How does a nanobody grip a surface where small glycines and alanines lie among greasy side chains and long, positively charged arginines? That is the problem posed by this largely helical site on a bacterial NIPSNAP domain-containing protein. All structures and binding effects here are computed, and none is measured.

Target: MRDMSPLRERYLGDSLPIRLGGLAANLRRIRSFAVHESGGEAVVSLIEECKYFIEWTASEAPIDTAAQLVDLQVQLARWQHNWARIWSDPIGRQRLAEHSLAWSDRVLGLSGLLPSQDLQGNRPQTT

Starting nanobody: EVQLVESGGGVVQPGGSLRLSCVASRIPLAILDMAWYRQTPGNQRDWLATIDYFGNTNYADSVKGRFTVSRDNAKNTVYLQMNSLRPEDTALYYCRDETFGYWGQGTLVTVSS

The two are predicted to dock like this:
Amino acid sequence: MRDMSPLRERYLGDSLPIRLGGLAANLRRIRSFAVHESGGEAVVSLIEECKYFIEWTASEAPIDTAAQLVDLQVQLARWQHNWARIWSDPIGRQRLAEHSLAWSDRVLGLSGLLPSQDLQGNRPQTT
Amino acid sequence: EVQLVESGGGVVQPGGSLRLSCVASRIPLAILDMAWYRQTPGNQRDWLATIDYFGNTNYADSVKGRFTVSRDNAKNTVYLQMNSLRPEDTALYYCRDETFGYWGQGTLVTVSS
């Protein structure tokens, strides 16, 4: 049994917008590692962290946000359940990366950290 | 949109020191991995240092021991302490958000004999 108490304490010490921003940041880190075949262990760890962040936060979120966090939880669970098949397939890794990026943008929008609803307003890295 | 603004650049003699600052807005620094880069007119941006959101640091060999990256999440600011500066360190210095991919505008450092 892993002791997640230190991570939980750190995460819950932040406001709801900052917690959602941190979840969005982890989803971007998943995308970043998933474009490299060697990134699999990092992706597995980040998926697990994201699942915990959602478990700890969803009940405090407004209902519409919580519903989307539940949808994300299902996606994360599907990735974990099918991990070996997804990671062994270059198309599977690419789709995971693309979906994680899309979820990152959506969660960042839900966080309210950015003042406009311009999802294209994020300026992704060009390199 | 995330905005990064560097400051602290200037003219310094060889052997001198400068501290660069990078202030993030609209997103809390606490969730970001941050890096410093520099660029000379021969035109490749060179990675210098990274500090992840946990505070773990890594440095390019060219600056290891001379440059120190740090973060102050309460001020939403990342710093680059540059010591023992050399003329070769003359460049435009950028901070970058390694998580979402945003760049600052740059601050010029000139190490002049």
């Amino acid at each position: 049994m892993r002791d997640m108490s230190p991570l939980r304490e750190r995460y819950l010490g932040d406001s709801l917008p900052i917690r959602l921003g941190g979840l969005a940041a982890n989803l971007r880190r998943i995308r970043s590692f998933a474009v490299h075949e060697s990134g699999g262990e990092a992706v597995v760890s980040l998926i697990e962290e994201c699942k915990y962040f959602i478990e700890w936060t969803a009940s405090e979120a407004p209902i519409d946000t919580a519903a989307q966090l539940v949808d994300l939880q299902v996606q994360l669970a599907r990735w974990q359940h099918n991990w070996a098949r997804i990671w062994s397939d270059p198309i599977g890794r690419q789709r995971l990366a693309e979906h994680s990026l899309a979820w990152s943008d959506r969660v960042l929008g839900l966080s309210g950290l950015l003042p406009s609803q311009d999802l294209q307003g994020n300026r992704p890295q060009t390199t | 949109e995330v905005q990064l603004v560097e400051s602290g650049g200037g003219v310094v003699q060889p052997g001198g020191s400068l501290r660069l600052s990078c202030v993030a807005s609209r997103i809390p620094l606490a969730i970001l991995d941050m890096a410093w880069y520099r660029q000379t007119p021969g035109n490749q941006r060179d990675w210098l240092a990274t500090i992840d959101y946990f505070g773990n640091t890594n440095y390019a060999d060219s600056v290891k021991g001379r440059f120190t990256v740090s973060r102050d999440n309460a001020k939403n600011t990342v710093y680059l302490q540059m010591n023992s500066l050399r003329p070769e360190d003359t460049a435009l210095y950028y901070c970058r958000d390694e998580t979402f991919g945003y760049w600052g505008q740059g601050t010029l450092v000139t190490v002049s004999s």

Numbering runs sequentially along each chain, with no antibody scheme. At the start, the binder's CDR1 meets target I18, G21, G22, R29 and L113, CDR2 also reaches R29, and CDR3 lies across A24, A25, R28 and L108. Each variant is compared with the reference, the best design so far.

Do E98→K and T99→V, both in CDR3, leave predicted binding better or worse? Better, and both are carried forward. Position 98 makes no lasting contact with either charge. Binder T99 rests on target A25, while valine reaches R28 as well. Swapping a hydroxyl for a methyl plausibly suits alanine and arginine's hydrocarbon stem, though the two changes share the credit.

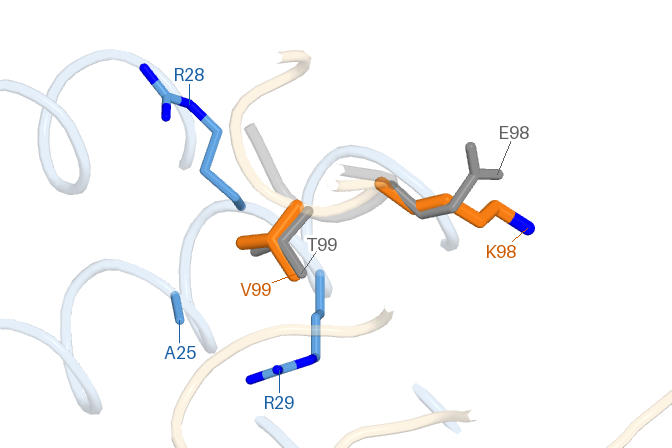
T99→V and E98→K near target A25, R28 and R29, with old side chains gray, new ones orange and target residues blue. These views use one predicted model apiece and draw its polar contacts as dashes; the text goes by what most predictions agree on, which may be fewer bonds.

If the binder carried P28→M in CDR1 and F100→L in CDR3, would its predicted binding get stronger? No, it would weaken sharply, and the binder cannot be placed reliably. In the reference, P28 lies against target I18 and L113, and F100 covers A24, A25, R28 and L108. Both replacements are hydrophobic, so the loss may lie in proline's rigidity or phenylalanine's broad face.

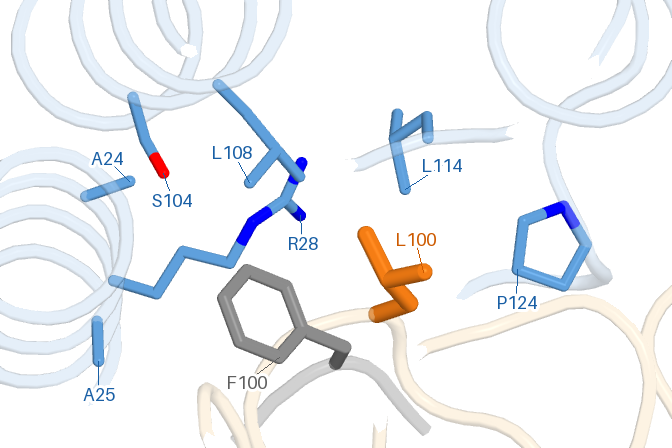
F100→L among target A24, A25, R28 and L108.

Could F54→I in CDR2, with F100→E, give a tighter predicted hold? No, a far looser one, with no dependable bound arrangement. Binder F54 only grazes target R2, R10 and E49. Glutamate at 100 is the likelier culprit: although R28 is nearby, it puts a charge where the ring covered alanines and a leucine.

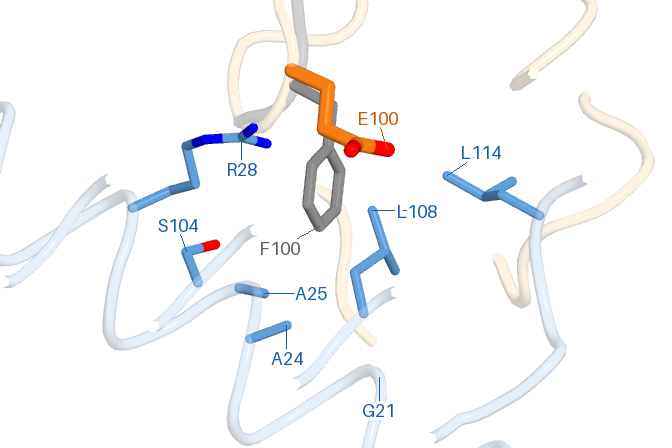
F100→E, overlaid on the reference pose, near target A24, A25, R28 and L108.

Do I27→V in CDR1 and F100→P weaken or strengthen modelled binding? They weaken it greatly, leaving the binder's position uncertain. Valine shortens a side chain that leans on target L114, while proline removes the aromatic ring and constrains CDR3. Replacing F100 is the common thread in these steep losses, though it never happens alone.

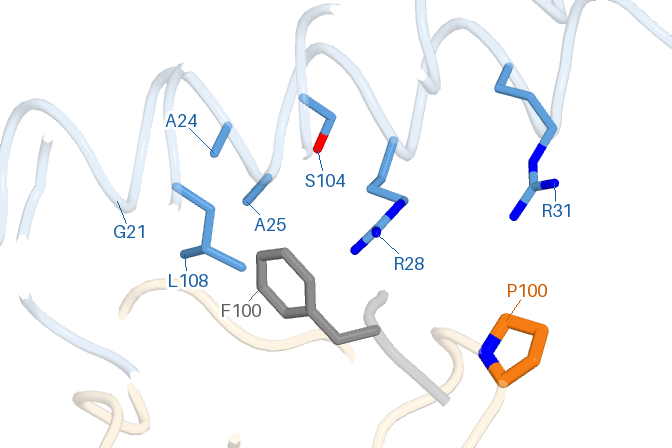
F100→P, overlaid on the reference pose, near target A24, A25, R28 and L108.

Is binding expected to be better or worse with F54→L and N58→T in CDR2? Better, and both join the reference. Leucine keeps only phenylalanine's light touch on target R10, and position 58 has no persistent contact before or after. A ring seems unnecessary at 54, but these contacts do not explain the gain.

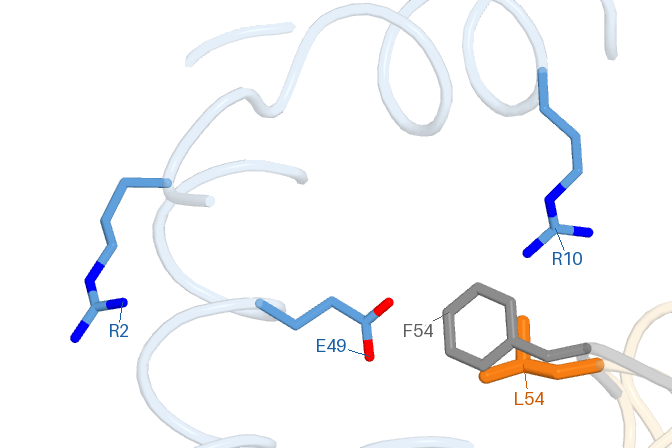
F54→L near target R2, R10 and E49.

Would Y53→R in CDR2 make computed binding stronger? No, it would stay about the same, so tyrosine remains. Binder Y53 lies along target R29 and hydrogen-bonds to E49. Arginine still lies along R29 and forms a salt bridge with E49, but brings two positive charges together, so attraction and repulsion may cancel. Elsewhere, binder R26, I31 and F100 pick up contacts while P28 loses target L113.

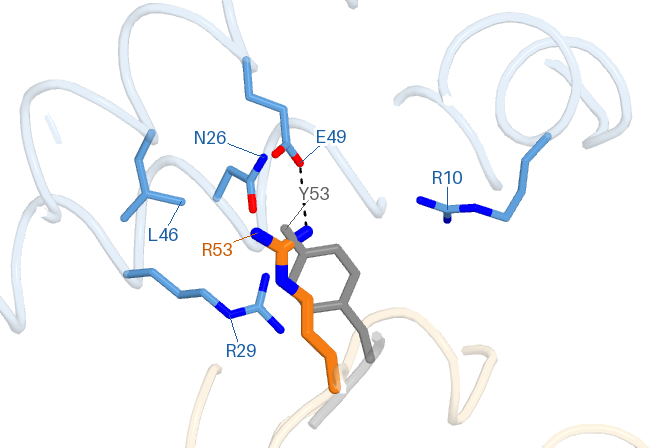
Y53→R near target N26, R29 and E49.

Could D33→A in CDR1 and Y102→F in CDR3 tighten the modelled hold? No, they loosen it drastically, and no trustworthy pose emerges. Binder D33 forms a salt bridge with target R29, which alanine cannot do. Y102, resting against target N122, gives up only its hydroxyl, so the missing charge is the more probable cause.

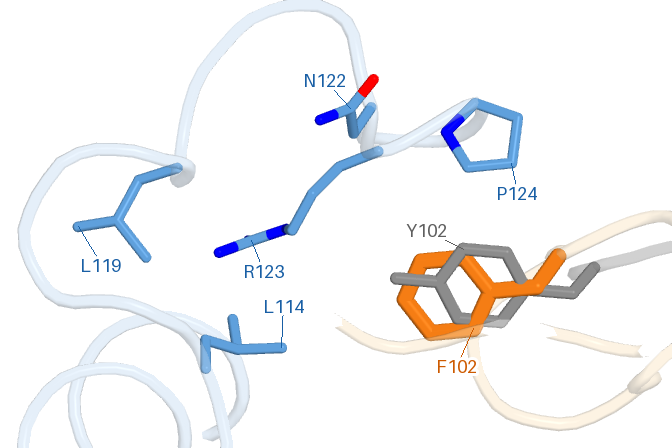
Y102→F near target L114, N122 and R123.

Does R96→K in CDR3 weaken or strengthen predicted binding? Neither, it is steady, and arginine stays. Both side chains are positive and neither engages the target consistently, which fits the lack of effect.

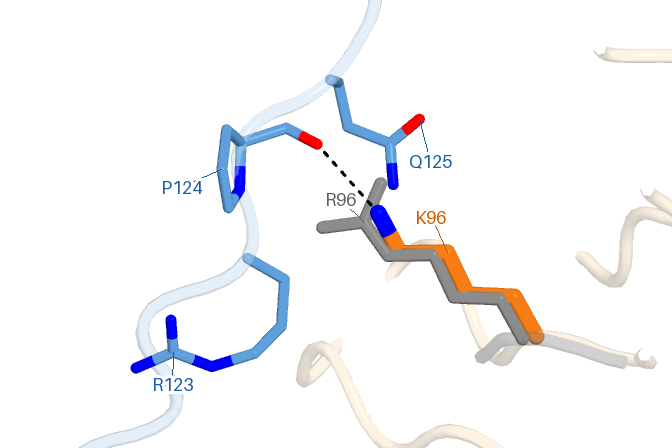
R96→K near target R123, P124 and Q125.

Does A30→I in CDR1 leave computed binding better or worse? Better, and it enters the reference. Alanine makes no sustained contact, whereas isoleucine brushes target D14 and I18. This change comes alone, so the credit is its own. The larger side chain probably extends the hydrophobic contact around I18, although the touch is light.

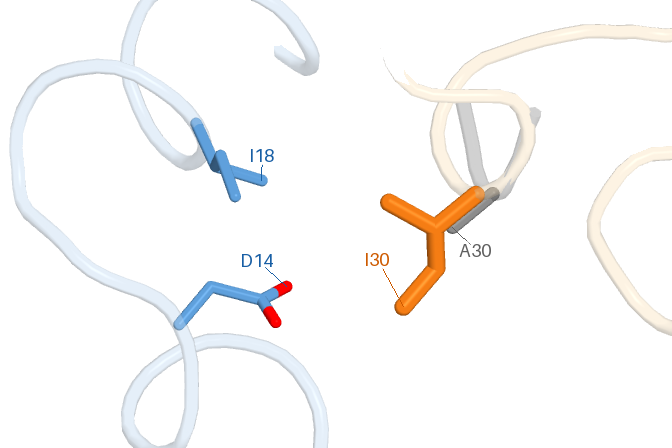
A30→I beside target D14 and I18.

With R26→V and I31→Y in CDR1, would modelled binding get stronger? No, it would weaken. Valine settles against target L113 and L114, which arginine only skims. Binder I31 sits over target G21 and G22. Tyrosine keeps G22 and the backbone hydrogen bond to R29, leaves G21, reaches Y11 and hydrogen-bonds to D14. But the binder shifts, losing P28's contact with L113 and Y53's bond to E49. The ring may be too bulky for its place over the glycines.

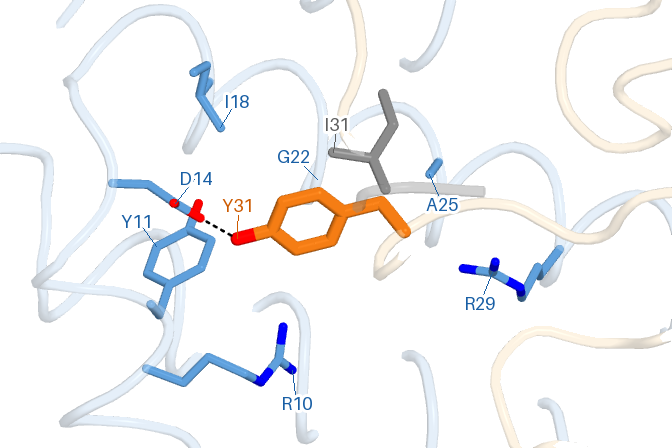
I31→Y near target Y11, D14, G22 and R29.

Could L32→I and D33→N in CDR1 give a firmer predicted hold? No, a much looser one. Position 32 just grazes target R29 either way, while neutral asparagine turns the salt bridge with R29 into a hydrogen bond. Binder V2 gains target L114, and P28 loses L113. The charge at 33 again looks important, but the altered branching at 32 could also be costly.

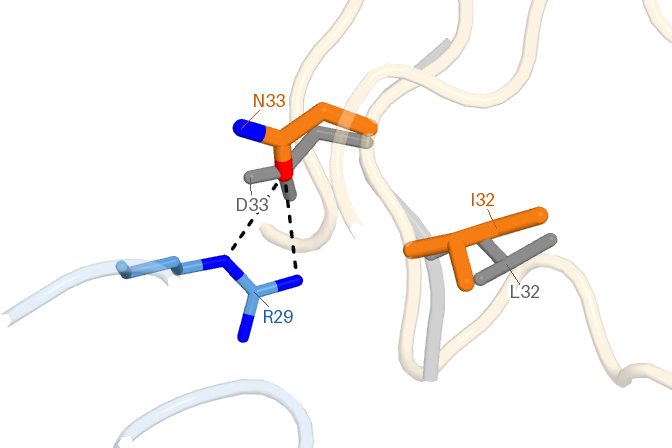
D33→N and L32→I beside target R29.

Are Y53→I and Y102→R expected to weaken or strengthen binding? They are predicted to weaken it. Isoleucine hardly reaches target R29 and cannot hydrogen-bond to E49. Arginine at 102 loses tyrosine's faint contact with L114, though binder R26 gains target P115. Position 53 seems to need length and a polar tip, but the effects are not separated.

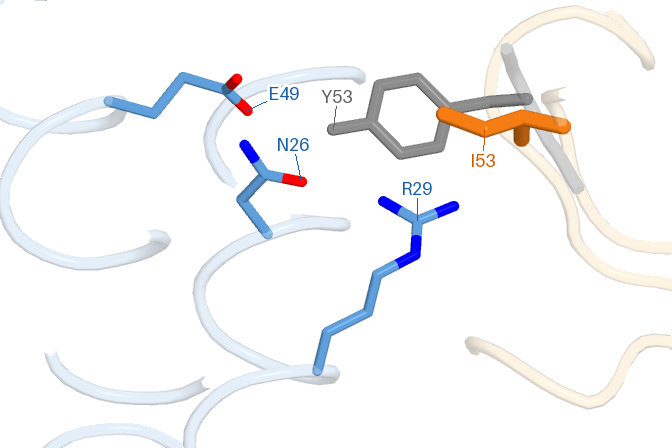
Y53→I near target N26, R29 and E49.

Is predicted binding better or worse after L32→M and Y53→K? Far worse. Lysine behaves much as arginine does, bridging to target E49 while lying against the like-charged R29, and methionine keeps leucine's marginal contact with R29. Binder V2 and I31 gain contacts, and P28 loses L113. Since arginine alone is tolerated at 53, suspicion falls on position 32, though lysine may be a poorer substitute.

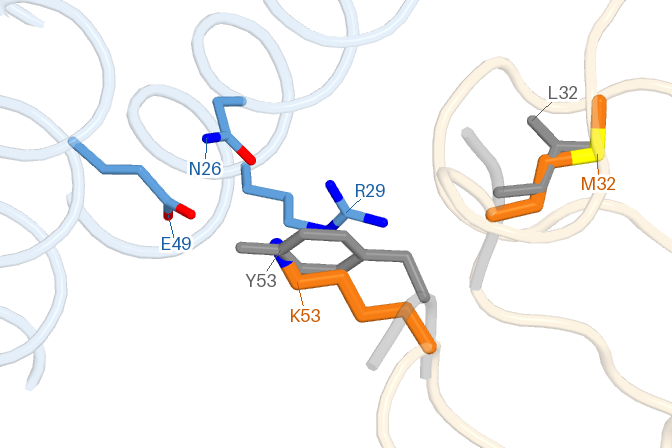
Y53→K and L32→M near target N26, R29 and E49.

If the binder carried L32→R and L54→R, would its computed binding strengthen? No, it would fall steeply. Position 32 still only skims target R29, position 54 loses its touch on R10, and binder Y53 loses its bond to E49. Adding positive charges near target arginines may cause repulsion, and removing L32 may unsettle CDR1.

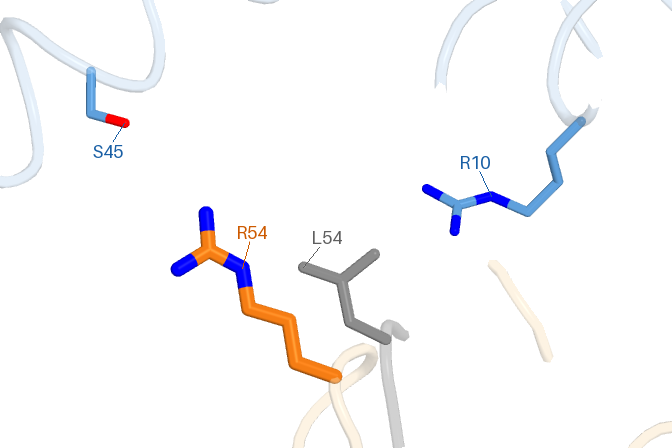
L54→R near target R10 and S45.

Could L32→F and V99→I tighten the predicted hold? No, it becomes far looser. Isoleucine keeps valine's contacts with target A25 and R28 and adds R29, phenylalanine touches R29 as lightly as leucine does, and binder P28 loses L113. These contacts do little to explain so large a drop. Every replacement of L32 accompanies a heavy loss, suggesting that it supports the loop's shape, although each comes with another change.

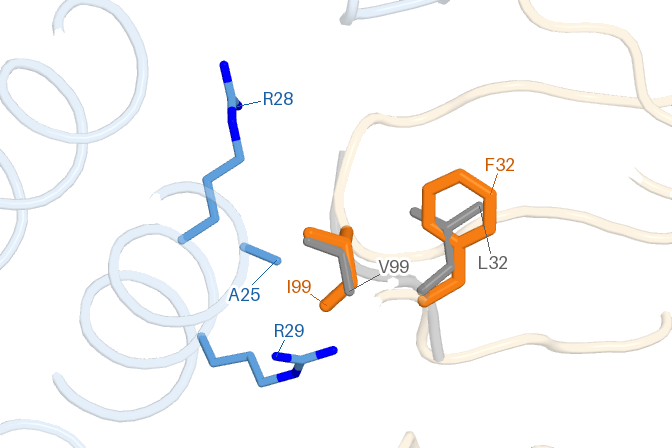
V99→I and L32→F near target A25, R28 and R29.

Do D33→Y and Y53→A weaken or strengthen modelled binding? They weaken it severely, and the complex has no reliable arrangement. Tyrosine cannot supply D33's salt bridge to target R29, and alanine is too short to replace Y53 along R29 or reach E49. Two of R29's partners probably fail together.

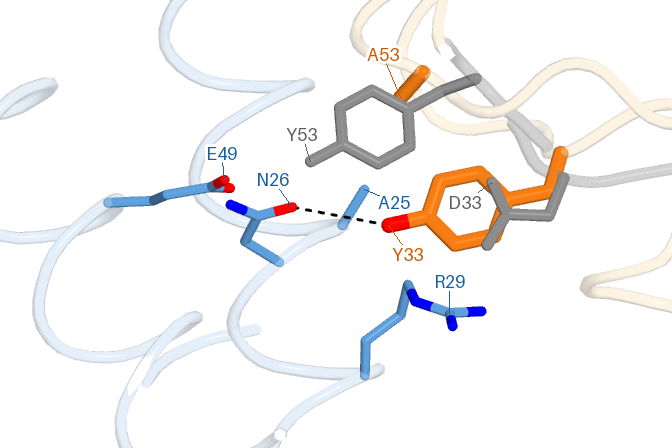
D33→Y and Y53→A near target A25, N26, R29 and E49.

The best design overall carries A30→I, F54→L, N58→T, E98→K and T99→V. It is predicted to bind far better than the start, and its interface is modelled with confidence.

Final nanobody: EVQLVESGGGVVQPGGSLRLSCVASRIPLIILDMAWYRQTPGNQRDWLATIDYLGNTTYADSVKGRFTVSRDNAKNTVYLQMNSLRPEDTALYYCRDKVFGYWGQGTLVTVSS

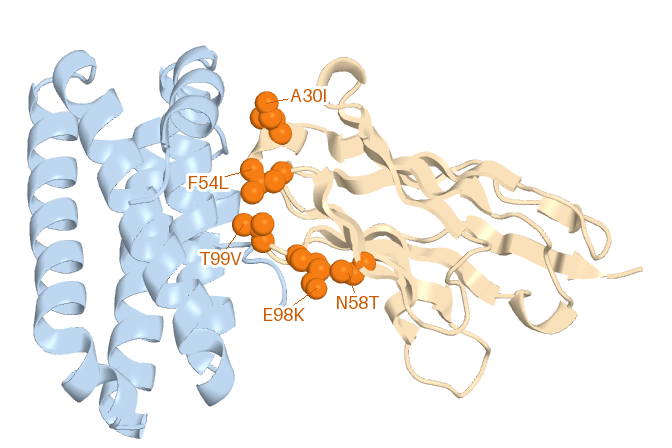
The final complex, with the target pale blue, the binder pale orange and side chains that differ from the start as orange spheres.

So what does this target want from a binder? The predictions favor hydrophobic cover of its helical surface: an aromatic F100 over target A25, R28 and L108, a compact V99 beside it, I31 over G21 and G22, P28 against I18 and L113, and I30 reaching toward I18. Around target R29, they favor a negative charge at binder position 33 and a long side chain at 53 whose polar tip reaches E49, with tyrosine and arginine about equal. Leucine is favored at 32 despite its slight contact, and suffices at 54.

The predictions argue against removing the ring at 100, neutralizing 33, shortening 53, enlarging 31, replacing L32 or adding positive charge at 32 and 54. Most of these cautions come from paired changes, so they are firmest where different variants agree, at positions 32, 33 and 100.